Scientist: An exposed strand edge offers backbone hydrogen bonds, but water already satisfies them, and the surrounding loops mix charged and nonpolar groups. How does a minibinder compete for such a site on a Transcobalamin-like C-terminal domain-containing protein from Planctomycetales?

The target is: MSHFGEFDDMNLWVMTRRDFLPLALLAGLSVWVLADHGLAEAADQEAKAPSISLTVDYGDGVQKVFSQLPWRKGLTVLQALESAKKHPRGITFVYKGTGSRGFLTQIDDLKNQGRGANWIYRVNNQLGDKSFAVFELQAGDAVLWKFGDYR

The starting binder is: EERLTIRLTVVATGEAVEYLIRPERLGRRRAQEVLAVLREDMEDPRWRVEITYTAPDGTETTIVVQRPAQ

Folding the sequences together gives this model.
């Protein structure tokens, strides 16, 4: 019988779907609002501006993805992170140094551990060969920051 | 494979972020954090919340929540 009590903890997904479905059903009246509030989506579809994508992989089964960060000539990986910080549910980050000596030490609650897991970036699946603060991106680039064991 | 995708779009700007989640890999504390954010955001008119659940058999269900502004 105590197994069923801990079963509630192990079945968080069941509780999540149960709690989630009622909230979604209560929002069902808002489904009809899509026809009169599509202006933001129409503008997004019409404005096919140059962009980059940024993925933050926390190494724990969660990724955050920013699929259309604005790109302009001269945009660096640091500036892409600053752009991702602007979303109310975006990221925070910490780094040391400036320019070519810039070195990222933390995204959100995960700090570099030295011999353990660390933040490493890739652009189009290639390991970044410069400081993230001076690595210039091209439109369409895919940036990945992954927290993981380098070894 | 079972997945949960949550896309949060700022209605005023169109800026979006997605959470891509593999639920079988989450610890309890991490899952509670995600649920708390999701529940709060579904009630907030600043965002359009799009939630896609992919069942283990590959079946996808998508729900879109966007509250009117007061």
């Amino acid at each position: 019988m105590s197994h069923f009590g801990e079963f509630d903890d192990m079945n968080l997904w069941v509780m999540t779907r149960r709690d989630f479905l009622p909230l979604a059903l209560l929002a069902g009246l808002s489904v009809w609002v899509l026809a009169d509030h599509g202006l933001a989506e129409a503008a997004d579809q019409e404005a096919k501006a140059p962009s980059i994508s940024l993925t933050v992989d926390y190494g724990d089964g969660v990724q955050k993805v920013f699929s259309q960060l604005p790109w302009r000539k001269g945009l660096t990986v640091l500036q892409a992170l600053e752009s991702a910080k602007k979303h109310p549910r975006g990221i925070t980050f910490v780094y040391k140094g400036t320019g070519s000596r810039g070195f990222l030490t933390q995204i959100d609650d995960l700090k570099n551990q030295g011999r353990g897991a660390n933040w490493i970036y890739r652009v189009n699946n290639q390991l970044g060969d410069k400081s993230f603060a001076v690595f210039e991106l091209q439109a369409g680039d895919a940036v990945l920051w992954k927290f993981g064991d380098y070894r | 494979e079972e997945r949960l995708t949550i896309r949060l779009t700022v209605v005023a700007t169109g800026e979006a972020v997605e959470y891509l989640i593999r639920p079988e890999r989450l610890g309890r504390r991490r899952a509670q954090e995600v649920l708390a954010v999701l529940r709060e955001d579904m009630e907030d008119p600043r965002w359009r919340v799009e939630i896609t659940y992919t069942a283990p058999d590959g079946t996808e269900t998508t729900i879109v929540v966007q509250r009117p502004a007061q």

Colleague: Every structure and change in binding here is a computational prediction, with none observed experimentally. Each variant is compared with the parent, the best design so far.

Scientist: Leu8, in the binder's first strand, rests against target Arg89. What does L8W do?

Colleague: It ranks worse. Tryptophan still meets Arg89, but the binder shifts, perhaps to accommodate a bulky ring that finds no new partner.

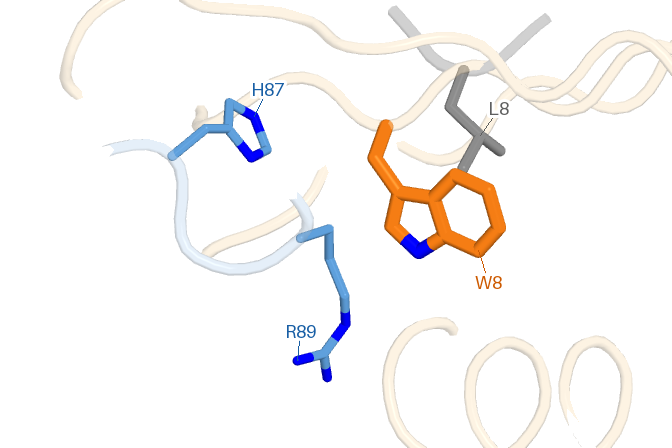
L8W near target His87 and Arg89, with the old side chain gray, the new one orange and target residues blue. The close-ups each come from a single predicted structure, whose polar contacts are dashed; some don't hold up in repeat predictions, and the text doesn't count them.

Scientist: And Y53D? Binder Tyr53, in the third strand, has no consistent target contact.

Colleague: It scores level with the parent and is set aside. Aspartate only grazes target Arg17, probably too little for the opposite charges to matter.

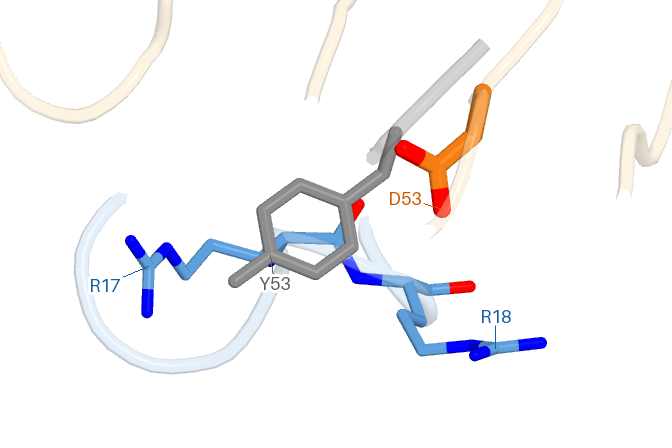
Y53D with target Arg17 and Arg18.

Scientist: Leu20, in the binder's second strand, pairs its backbone with target Gln63 and leans on Val65. What about L20R?

Colleague: That ranks better and becomes the parent. Arginine keeps both contacts, and in the shifted pose binder Ile21 meets target Val62. Arginine's hydrocarbon stem can stand in for leucine, so the gain may come from repositioning.

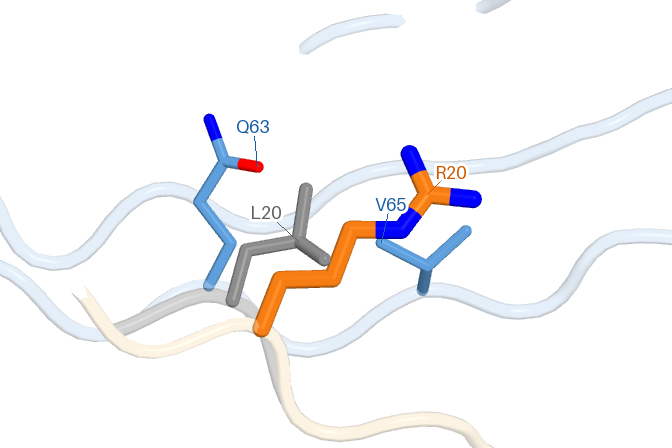
L20R with target Gln63 and Val65.

Scientist: Binder Arg22, in the following loop, makes a backbone hydrogen bond to target Gly61. How does R22P fare?

Colleague: It is computed to be favorable and is carried forward. Proline, lacking an amide hydrogen, lies against Gly61 without that bond. Binder Arg29 and Arg30 gain salt bridges to target Asp109, and Arg30 reaches target Tyr58. Meanwhile, binder Arg25 leaves Gly61, and binder Glu40 loses its bridge to target Arg89. A stiffer loop plausibly steers the helix toward its new partners.

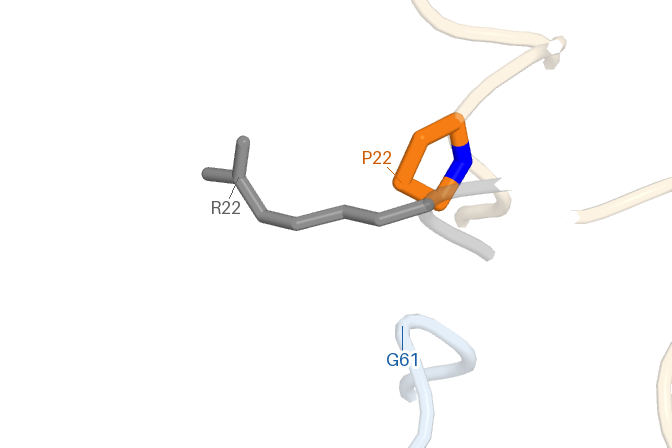
R22P with target Gly61.

Scientist: Binder Arg20 still contacts target Gln63 and Val65. What if R20L restores leucine?

Colleague: The two rank about equally, so arginine stays. Leucine keeps the backbone bond but loses Val65. Arginine's earlier advantage apparently depends on context, fading once binder Pro22 is present.

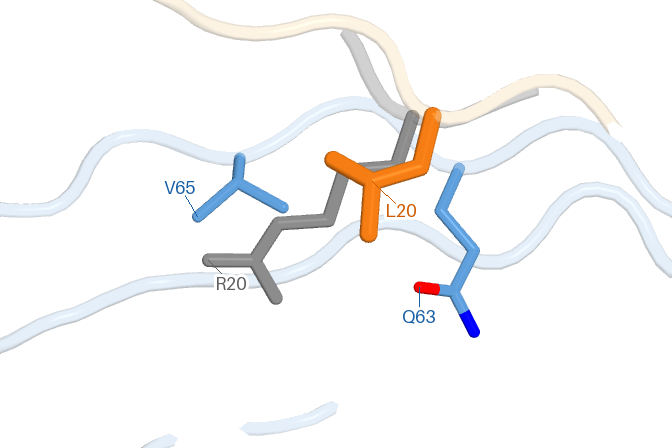
R20L with target Gln63 and Val65.

Scientist: I63V shortens a fourth-strand binder residue with no regular target partner. Does it matter?

Colleague: The ranking holds, and so does the parent. Valine touches target Leu26, but this nonpolar contact outside the main site seems to add little.

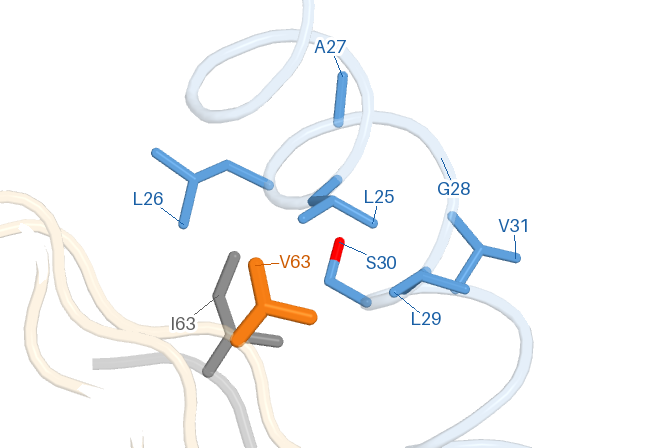
I63V with the target stretch from Leu25 to Val31.

Scientist: Binder Thr59, on that strand, also lacks a partner. What comes of T59D?

Colleague: It is computed to be neutral and is not kept. Aspartate forms a salt bridge with target Arg17, which may only repay the cost of drawing both charges away from water.

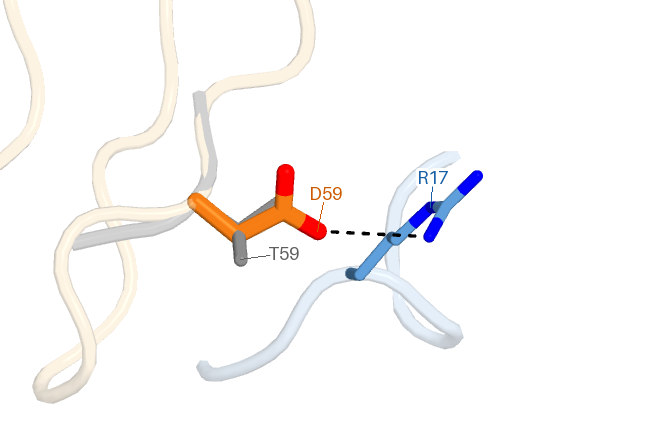
T59D with target Arg17, the old binder overlaid on the new pose.

Scientist: Asp41, in the binder's helix, forms a salt bridge with target Arg89. How about D41E?

Colleague: It scores below the parent. Glutamate retains the bridge and also lies against Arg89, so the contacts don't explain the loss. Its extra length may suit the spacing less well.

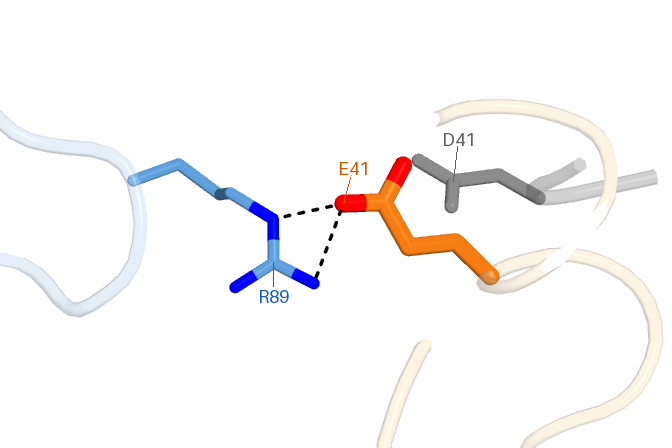
D41E with target Arg89.

Scientist: What about Q66E, at a binder loop position without lasting target contact?

Colleague: It ties with the parent, which stays. Glutamate brushes target Leu34, and binder Glu40 regains its bridge to target Arg89, evidently without net benefit.

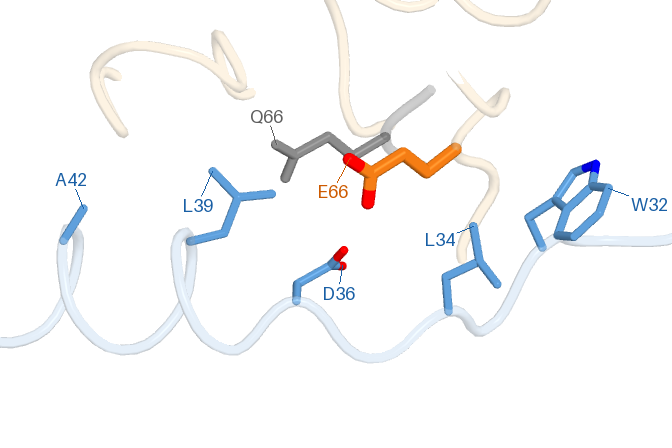
Q66E with target Trp32, Leu34 and Asp36 among the residues drawn.

Scientist: Back at the binder's unengaged Tyr53, what does Y53Q give?

Colleague: It ranks alongside the parent, so tyrosine remains. Glutamine settles against target Leu23, but with both replacements neutral, this position seems to contribute little.

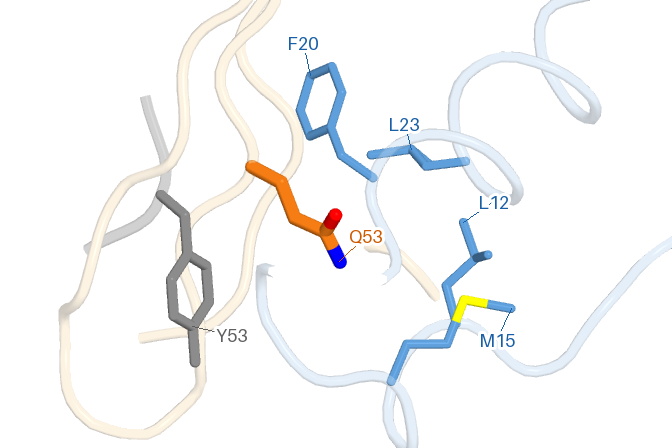
Y53Q with target Leu12, Met15, Phe20 and Leu23.

Scientist: Binder Val10, in the first strand, now sits against target Pro88. And V10I?

Colleague: The change is computed to be neutral and is dropped. Isoleucine reaches target His87 as well as Pro88, suggesting room for another carbon but no need for it.

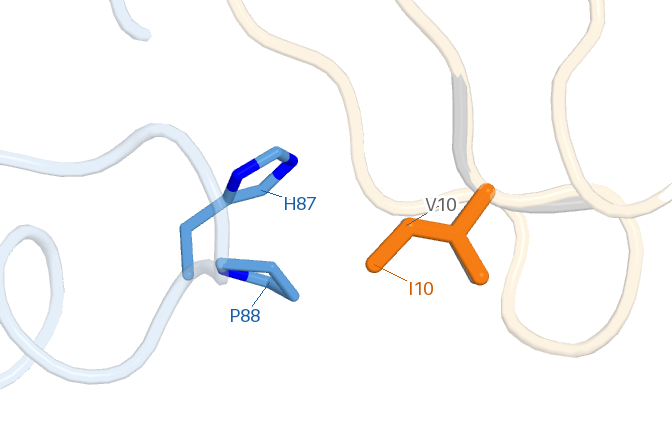
V10I with target His87 and Pro88, the old binder overlaid on the new pose.

Scientist: Binder Arg7, on the same strand, has no persistent target contact. What happens with R7N?

Colleague: It ranks worse. Asparagine finds no partner either, so contacts offer no explanation. Its lower strand propensity or the lost positive charge might be responsible.

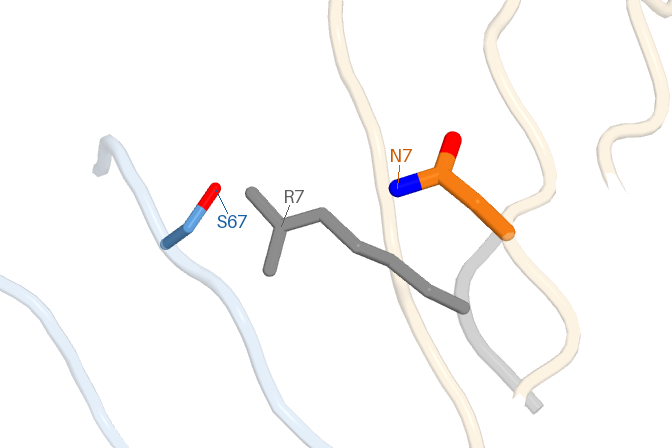
R7N with target Ser67.

Scientist: Val34, in the binder's helix, just grazes target Val62. How does V34L compare?

Colleague: It scores far below the parent. The binder moves, and leucine holds no target contact. The larger side chain may disturb how the helix fits against the binder's own strands.

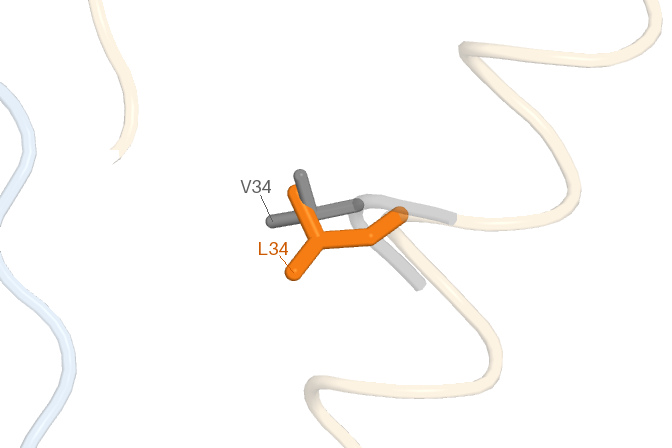
V34L, the old binder overlaid on the new pose, with no target residue close enough to draw.

Scientist: Farther along the helix, binder Glu40 lightly touches target Arg89. What does E40A do?

Colleague: It ranks about the same and is not adopted. Alanine loses the contact, suggesting that this glutamate is dispensable.

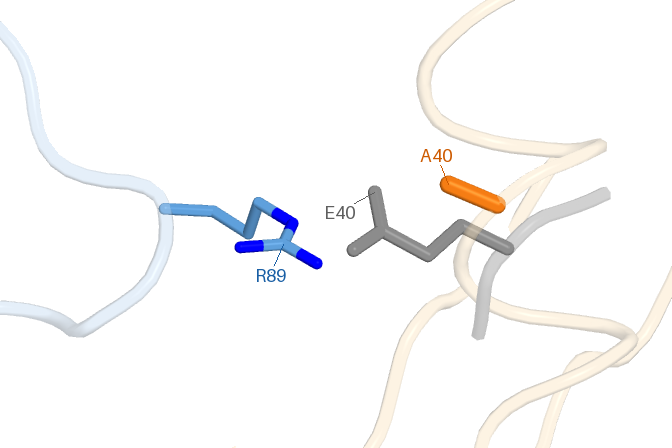
E40A with target Arg89.

Scientist: Binder Ala16, in the second strand, skims target Val65, Phe66, Ser67 and His87. What about A16P?

Colleague: It scores above the parent and replaces it. Proline rests on target Gln68 in an adjusted pose. Its ring may fix the backbone in a useful shape, while the strand pairing is left to binder Glu18 and Arg20.

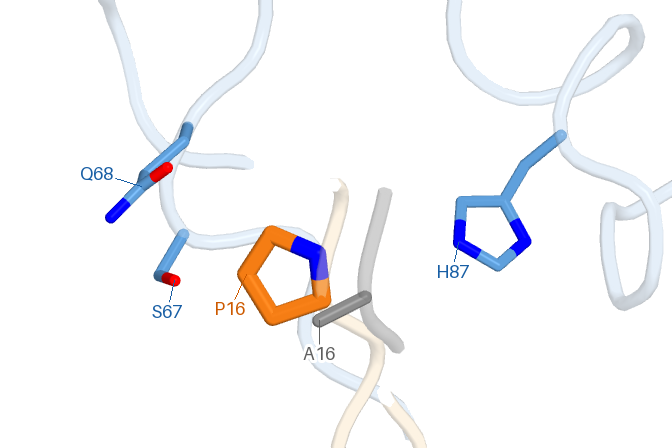
A16P with target Ser67, Gln68 and His87.

Scientist: R39E reverses a charge on the binder's helix, where Arg39 has no steady partner. Does the ranking move?

Colleague: It stays about level, and the parent is retained. Glutamate lies against target Arg17 and Leu21, forms a salt bridge with Arg17 and hydrogen-bonds to the backbone of target Arg18. Binder Leu35 also meets Leu21. Desolvation may offset these additions away from the main site.

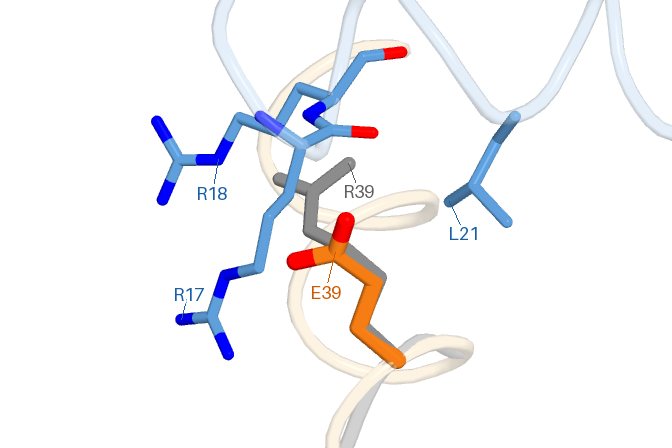
R39E with target Arg17, Arg18 and Leu21, the old binder overlaid on the new pose.

Scientist: Binder Val17, in the second strand, touches target Lys64, Phe66 and His87. How does V17R fare?

Colleague: It is computed to be strongly unfavorable. The binder cannot be placed reliably, so its new contacts are unknown. Valine suits a strand and fits compactly against rings, whereas arginine probably crowds this spot and brings positive charge near Lys64.

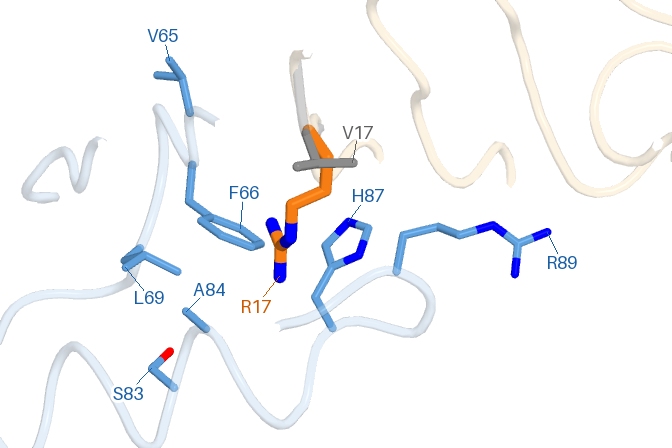
V17R overlaid on the earlier pose, with target residues including Val65, Phe66, His87 and Arg89.

Scientist: Arg30, in the binder's helix, lies against target Tyr58 and Val62 and bridges to Asp60 and Asp109. What follows from R30V?

Colleague: The variant ranks far worse. Valine keeps only Val62, and a new hydrogen bond from binder Arg25 to the backbone of target Asp60 does not compensate. This acidic patch likely needs arginine's reach and charge.

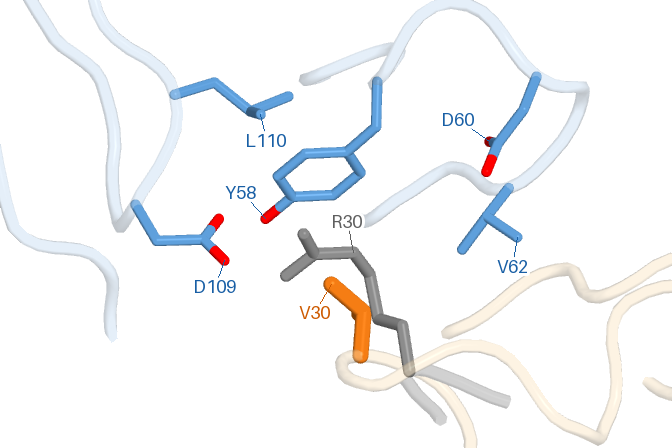
R30V with target Tyr58, Asp60, Val62, Asp109 and Leu110.

Scientist: And E43V, at a binder helix position with no sustained target contact?

Colleague: It scores on a par with the parent, which stands. Valine is equally unengaged, which probably explains the indifference.

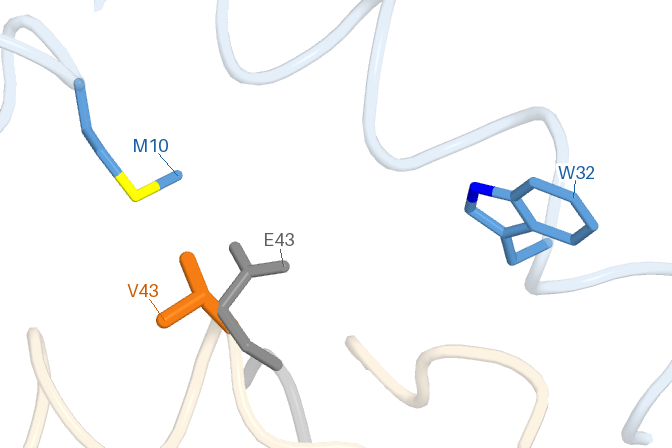
E43V with target Met10 and Trp32.

Scientist: Which design comes out best overall?

Colleague: The one carrying A16P/L20R/R22P, which ranks far better than the start and has a confidently predicted interface.

Its sequence is: EERLTIRLTVVATGEPVEYRIPPERLGRRRAQEVLAVLREDMEDPRWRVEITYTAPDGTETTIVVQRPAQ

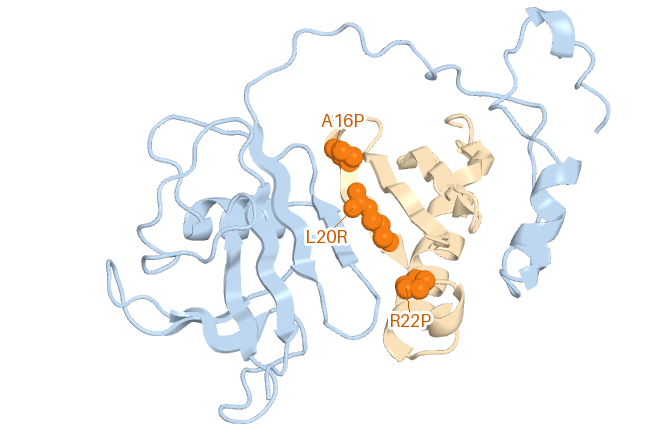
The final complex, with the target pale blue, the binder pale orange and side chains that differ from the start as orange spheres.

Scientist: So what does this target want from a binder?

Colleague: The predictions favor a paired strand, with the backbones of binder Glu18 and Arg20 bonded to target Val65 and Gln63. Position 20 accepts arginine or leucine once Pro22 is in place. Prolines at binder positions 16 and 22 flank this pairing, and a compact nonpolar side chain at 17 fits against target Lys64, Phe66 and His87.

They also favor well-placed charges on the helix: a long, positive residue at binder position 30 for target Asp60 and Asp109, and aspartate over glutamate at 41 for target Arg89. Binder Val10, Val37 and Trp47 supply nonpolar cover for the target's His87 to Arg89 loop, although no variant probes the latter two.

On the binder, the predictions argue against arginine at 17, valine at 30, extra bulk at 8 or 34, and asparagine at 7. Added contacts outside the main site, even salt bridges to target Arg17, bring no predicted gain in binding.